The surface that this antibody Fv covers on its target, an Hpt domain-containing protein from Bowmanella, is formed by several helices and a short loop. It mixes hydrophobic and aromatic side chains with serines and with acidic and basic patches.

Target sequence: MAIDLSKLSRHVGDISSEDEQDLLSTFHSGLILRHQDVVNAVKQRDWQRLKTLTHSLKSSSLYYGAKQLHLCCEQGEQLAGARQLDLDVIQDWLVSFTKHSQAAQHALAEALAQLEAGHDRT

Starting Fv: VH: EVKLVESGGGLVQPGGSLKLSCATSGFTFSKNYMYWVRQNSEKRLEWVAFISRSGDRTFYADIVKGRFTISRDNAKNTLYLQMSRLKSEDTAMYYCTRRPITFDFDKPGGWAFADWGQGTLVTVSA VL: DIQMTQTTSSLSASLGDRVTISCRASQDIDNFLNWYQQKPDGTVKLLIFYASILQSGVPSRFSGSGSGTDYSLTISNLEQEDIATYFCQQTDNNRFTFGGGTKLEIL

Residues are numbered sequentially along each chain. All structures and effects on binding described here are computed predictions, not measurements. Each design is made from, and compared with, the best so far, called the incumbent.

The prediction for heavy-chain R53N+F105G with light-chain D92H is impaired binding. In the starting Fv, heavy-chain Arg53 forms salt bridges with target Asp19 and Asp22, heavy-chain Phe105 rests against target Arg34 and Leu57, and light-chain Asp92 pairs with target Lys7 and Arg10. The mutations remove complementary charges and a large ring together. The variant cannot be placed reliably on the target, and no single mutation can be blamed.

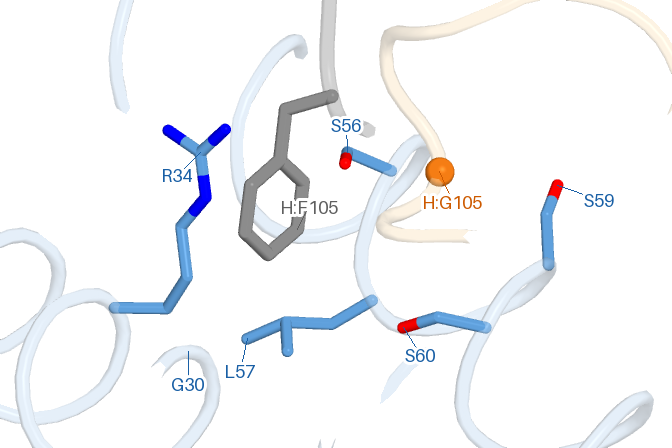
Heavy-chain F105G is shown near target Arg34, Ser56 and Leu57, with the old side chain gray, the new residue orange and the target residues blue. Here and below, any dashes link polar atoms that lie close in one sampled model; the discussion ignores those that don't recur across predictions.

What heavy-chain F59D with light-chain F96N does in the model is leave binding about as it was. Heavy-chain Phe59 lies against target Asp14 and light-chain Phe96 grazes target His11, whereas neither replacement makes a persistent contact. Both rings therefore seem dispensable in this background. The starting Fv remains the incumbent.

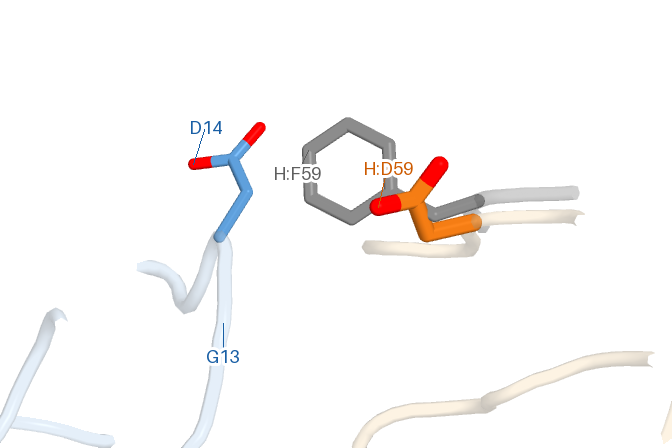
Heavy-chain F59D is shown beside target Gly13 and Asp14.

Heavy-chain Y33N+R99L yields a binder expected to grip the target less firmly than the incumbent. Before mutation, heavy-chain Tyr33 covers target Ile15, and heavy-chain Arg99 donates a hydrogen bond to the backbone of target His11. Asparagine offers less nonpolar surface and a leucine side chain cannot donate that bond, so either loss could matter. The variant has no dependable bound structure to distinguish them.

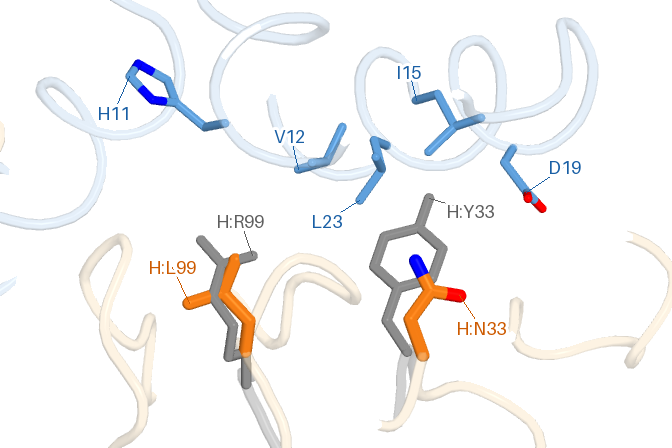
Heavy-chain Y33N+R99L is shown with target His11, Val12 and Ile15.

With heavy-chain W111F, predicted binding stays roughly put. Phenylalanine meets the same target residues as tryptophan: Leu8, His11, Val12 and Tyr63. Elsewhere, heavy-chain Tyr33 gains a hydrogen bond to target Asp19, while the heavy-chain Gly110 backbone loses one to target Tyr63. A smaller aromatic ring appears sufficient for this largely hydrophobic patch, but the mutation brings no advantage and is not kept.

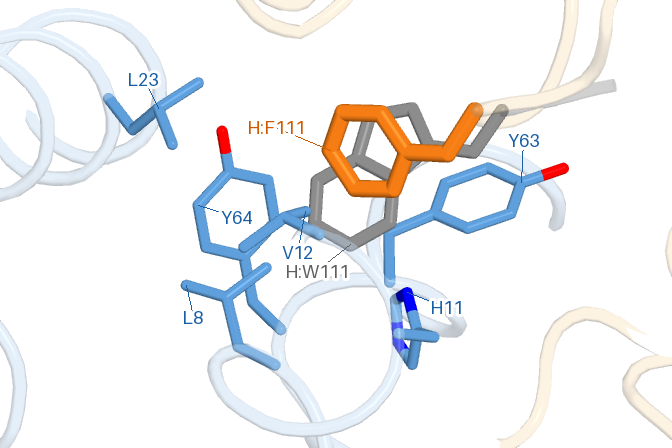
Heavy-chain W111F is shown among target Leu8, His11, Val12 and Tyr63.

Modelling of heavy-chain Y33K+R57I+F103Y indicates impaired binding. In the incumbent, heavy-chain Arg57 holds the target loop through a salt bridge to Asp14 and a hydrogen bond to the Ile15 backbone, and heavy-chain Phe103 nestles among target Thr26, Phe27, Gly30 and Ser60. Isoleucine cannot make those polar bonds, tyrosine adds a hydroxyl that needs room, and lysine puts a charge where heavy-chain Tyr33 meets target Ile15. Any of these may contribute, as the new binding geometry is uncertain.

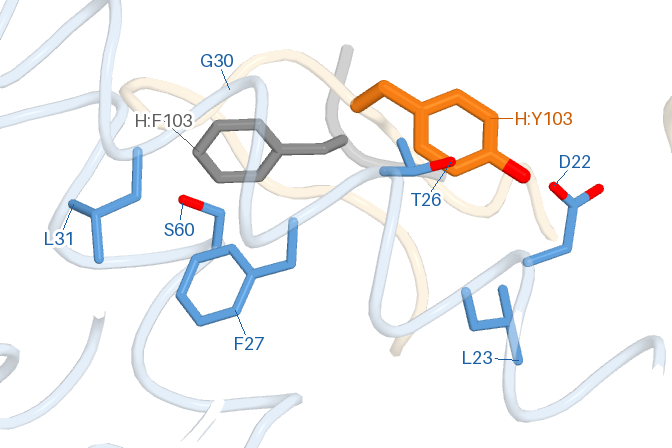
Heavy-chain F103Y is laid onto the earlier design's pose near target Thr26, Phe27, Gly30 and Ser60.

The computed effect of light-chain F32L+L54V+T91L is to leave binding essentially unchanged. Light-chain position 32 shifts from target Lys7 to Arg10 while staying against His11, and light-chain position 54 gives up a marginal contact with target His55. Light-chain Leu91 leans on target His11 in place of the earlier backbone hydrogen bond. These exchanges may roughly cancel, and the incumbent stands.

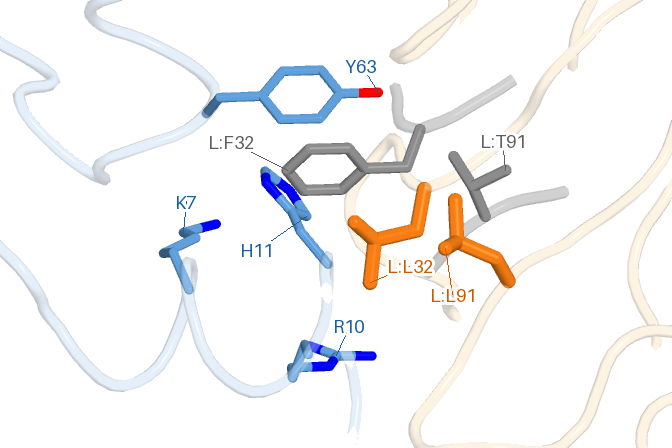
Light-chain F32L+T91L is shown with target Lys7, Arg10, His11 and Tyr63.

Heavy-chain R57N+R99H with light-chain D92Q gives an Fv predicted to hold the target less firmly. The original residues all make polar contacts: heavy-chain Arg57 with target Asp14 and Ile15, heavy-chain Arg99 with target His11, and light-chain Asp92 with target Lys7 and Arg10. Their replacements are polar but largely uncharged, so lost charge or reach is a plausible cause. No trustworthy complex emerges to confirm this.

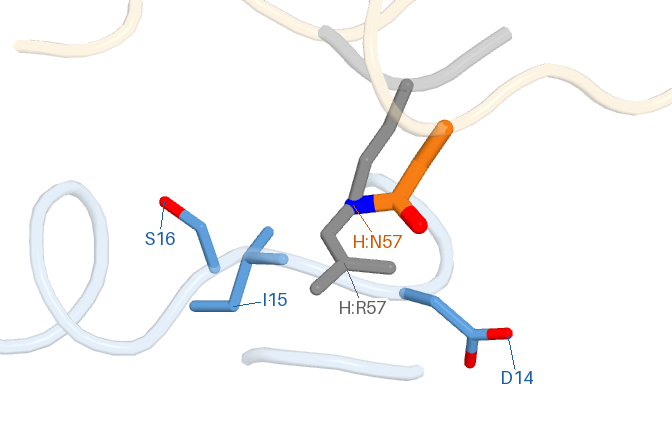
Heavy-chain R57N is shown beside target Asp14, Ile15 and Ser16.

With heavy-chain R57Y+R99V, modelled binding goes down. Tyrosine cannot reproduce the salt bridge to target Asp14, and the valine side chain has no donor for the target His11 backbone. The variant's own contacts are unresolved, and because both arginines change together, their separate contributions remain unknown.

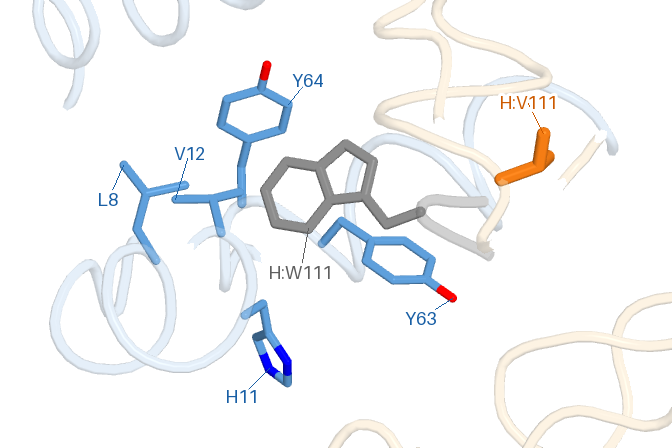
Heavy-chain W111V is laid onto the earlier design's pose near target Leu8, Val12 and Tyr63.

Correction of order: the design that precedes heavy-chain R57Y+R99V is heavy-chain Y33I+W111V, for which the prediction is also impaired binding. It removes the rings that cover target Ile15 and the target patch of Leu8, His11, Val12 and Tyr63, and no reliable placement is found. Valine may be too small for a site that phenylalanine fills adequately, although heavy-chain Y33I could equally be responsible. Neither this design nor heavy-chain R57Y+R99V is carried forward.

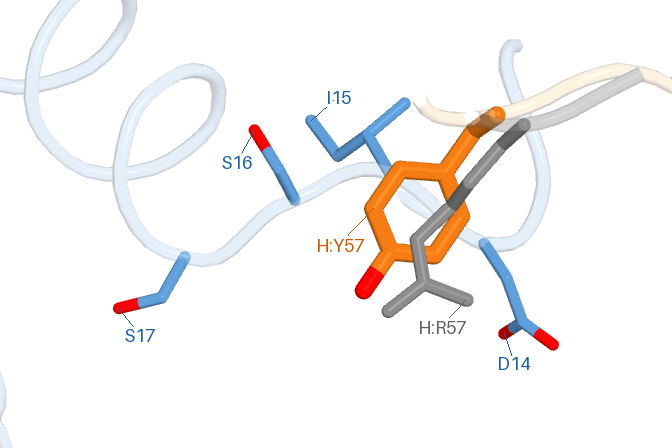
Heavy-chain R57Y is shown beside target Asp14, Ile15, Ser16 and Ser17.

What heavy-chain F103L with light-chain Y50W+D92Q is expected to do is reduce binding. The mutations shrink the side chain next to target Phe27, enlarge the ring on target Leu62 and neutralize the partner of target Lys7 and Arg10. Poorer fit or weaker charge pairing could explain the result, but the variant's position on the target is too uncertain to tell.

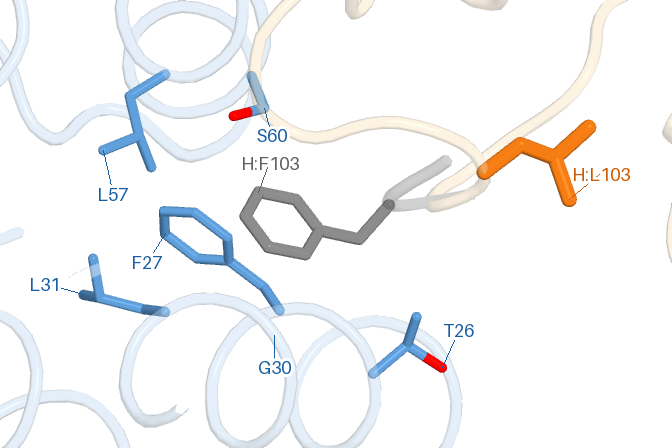
Heavy-chain F103L is laid onto the earlier design's pose near target Thr26, Phe27, Gly30 and Ser60.

Heavy-chain R57E yields a binder that, in the model, grips less firmly than the incumbent. This single mutation puts a negative charge where arginine pairs with target Asp14, and removes the donor to the target Ile15 backbone. Although no convincing bound structure is obtained, repulsion from the acidic loop is a reasonable inference.

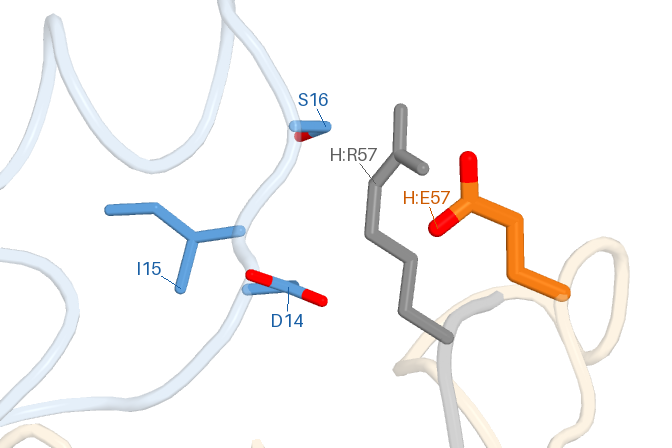
Heavy-chain R57E is shown with target Asp14, Ile15 and Ser16.

With heavy-chain R57K, computed binding stays about level. Lysine lies along target Asp14, Ile15 and Ser16 without arginine's salt bridge or hydrogen bond. Set against the glutamate result, this suggests that a long, positive side chain matters more here than those particular bonds. The starting Fv is still the incumbent.

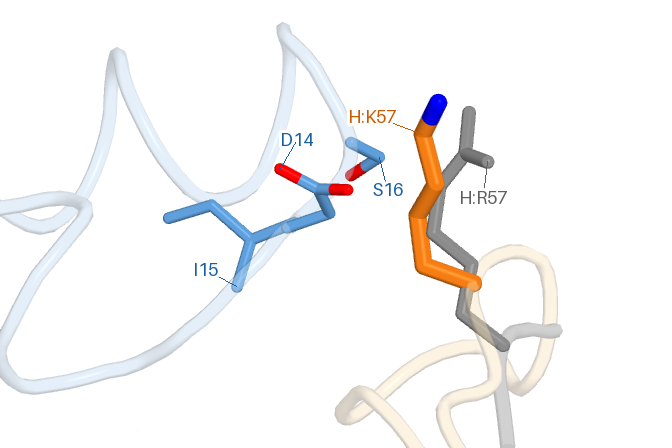
Heavy-chain R57K is shown with target Asp14, Ile15 and Ser16.

The prediction for heavy-chain R57K+F105P+G109H is improved binding. Heavy-chain Lys57 stays against target Asp14 and Ile15. Heavy-chain Pro105 keeps phenylalanine's contact with target Arg34, gives up target Leu57 and adds a backbone hydrogen bond to target Ser56. Where glycine has no lasting contact, heavy-chain His109 makes a backbone hydrogen bond to target Ser59 and rests on target Ser60. The backbones of heavy-chain Asp104 and Lys107 also bond to target Ser56.

Since R57K alone changes little, the gain probably comes from one or both CDR-H3 mutations, which may restrain the loop in a shape that suits this serine-rich helix. The design becomes the incumbent with all three mutations.

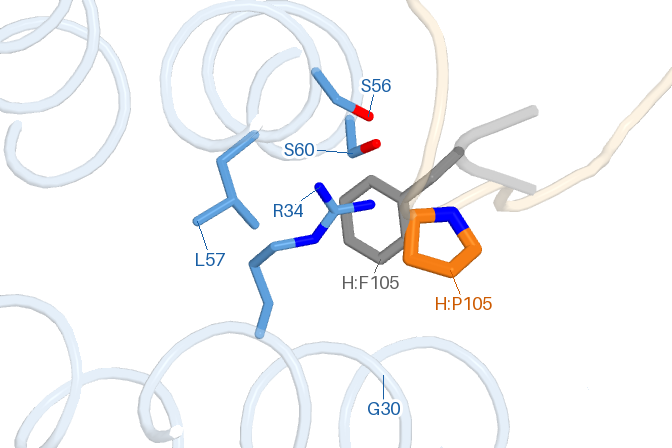
Heavy-chain F105P is shown near target Arg34, Ser56 and Leu57.

What heavy-chain S52T with light-chain F96Y does is boost predicted binding. Heavy-chain Ser52 only brushes target Asp19, whereas threonine, with its extra methyl group, sits against target Ile15. Light-chain Tyr96 turns a glancing contact with target His11 into a hydrogen bond to its backbone, which the phenylalanine ring cannot make. Nearby, heavy-chain Asp56 and Lys57 gain hydrogen bonds to target Ser16 and the Asp14 backbone, respectively. Either small addition may account for the gain, and both are carried forward.

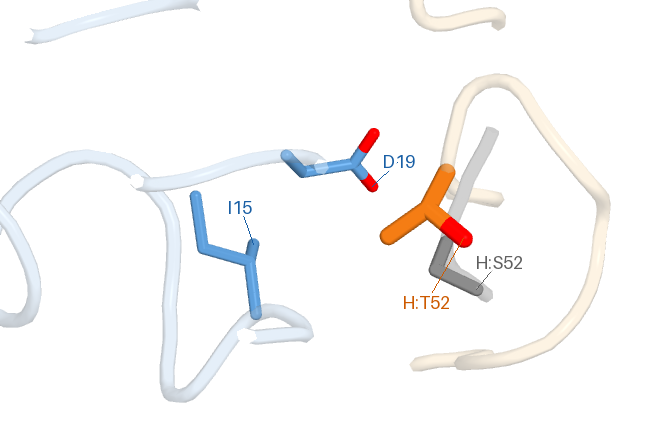
Heavy-chain S52T is shown beside target Ile15 and Asp19.

Heavy-chain T102G produces an Fv expected to grip more firmly than the incumbent. The residue itself hardly engages: threonine skims target Thr26, and glycine skims target Leu23 and Tyr64. Elsewhere, heavy-chain Phe103 now reaches target Tyr64 and heavy-chain Arg53 gains a salt bridge to target Asp19, although light-chain Tyr50 leaves target Lys58 and Ser59. The benefit is probably indirect, with glycine giving its neighbors room or freedom to settle. The mutation is kept.

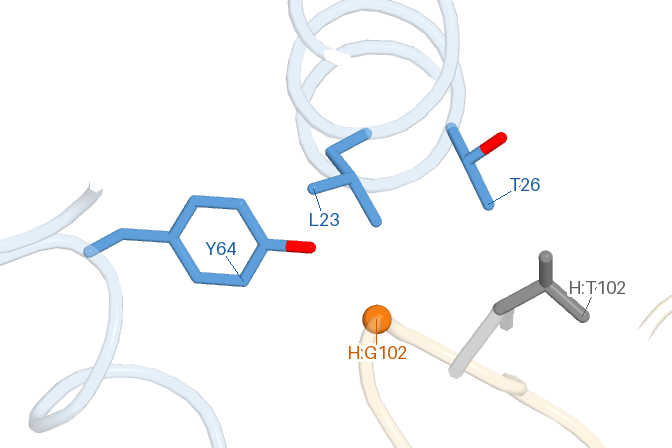
Heavy-chain T102G is shown with target Leu23, Thr26 and Tyr64.

With heavy-chain I101F, predicted binding goes down sharply. Isoleucine touches both target Val12 and Leu23, but phenylalanine retains only Val12. Heavy-chain Phe103 also loses target Tyr64, and heavy-chain Lys57 loses its bond to the target Asp14 backbone. The larger, flat ring likely fits this site poorly and disturbs the surrounding interface, so the incumbent is retained.

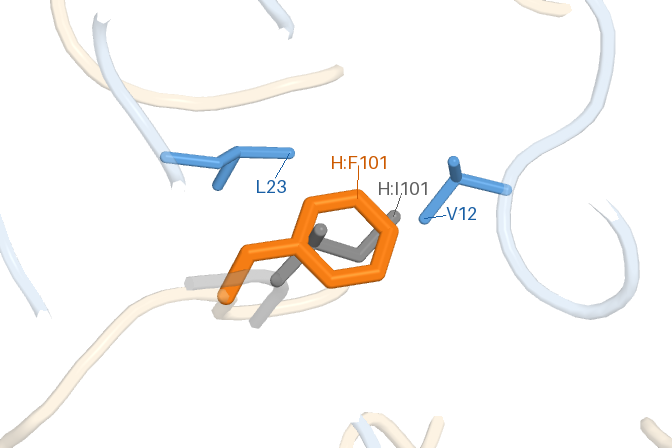
Heavy-chain I101F is shown beside target Val12 and Leu23.

The best design overall carries heavy-chain S52T+R57K+T102G+F105P+G109H and light-chain F96Y. It is predicted to bind far better than the starting Fv, with moderate confidence in the modelled interface.

Final Fv: VH: EVKLVESGGGLVQPGGSLKLSCATSGFTFSKNYMYWVRQNSEKRLEWVAFITRSGDKTFYADIVKGRFTISRDNAKNTLYLQMSRLKSEDTAMYYCTRRPIGFDPDKPHGWAFADWGQGTLVTVSA VL: DIQMTQTTSSLSASLGDRVTISCRASQDIDNFLNWYQQKPDGTVKLLIFYASILQSGVPSRFSGSGSGTDYSLTISNLEQEDIATYFCQQTDNNRYTFGGGTKLEIL

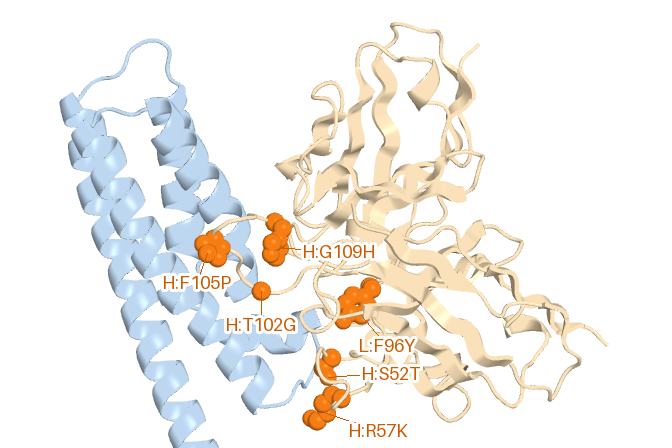
The final complex is shown with the target pale blue, the binder pale orange and the side chains that differ from the start as orange spheres.

For this target, the predictions favor a hydrophobic core supplied by heavy-chain CDR-H3. Its Ile101 fits against target Val12 and Leu23, its Phe103 against target Phe27, Leu57 and Tyr64, and an aromatic residue at its position 111 against target Leu8, Val12 and Tyr63. The same loop does best with Gly102 and with Pro105 and His109, the latter two tested only together.

Around that core, the favored heavy chain presents Arg53 to target Asp19 and Asp22, lysine or arginine at position 57 to the target Asp14 loop, and Thr52 near target Ile15. Heavy-chain Arg99 and light-chain Tyr96 offer donors to the target His11 backbone, while light-chain Asp30 and Asp92 face target Lys7 and Arg10. The predictions argue most directly against a bulky ring at heavy-chain position 101 and a negative charge at heavy-chain position 57, and they also disfavor stripping several complementary charges at once.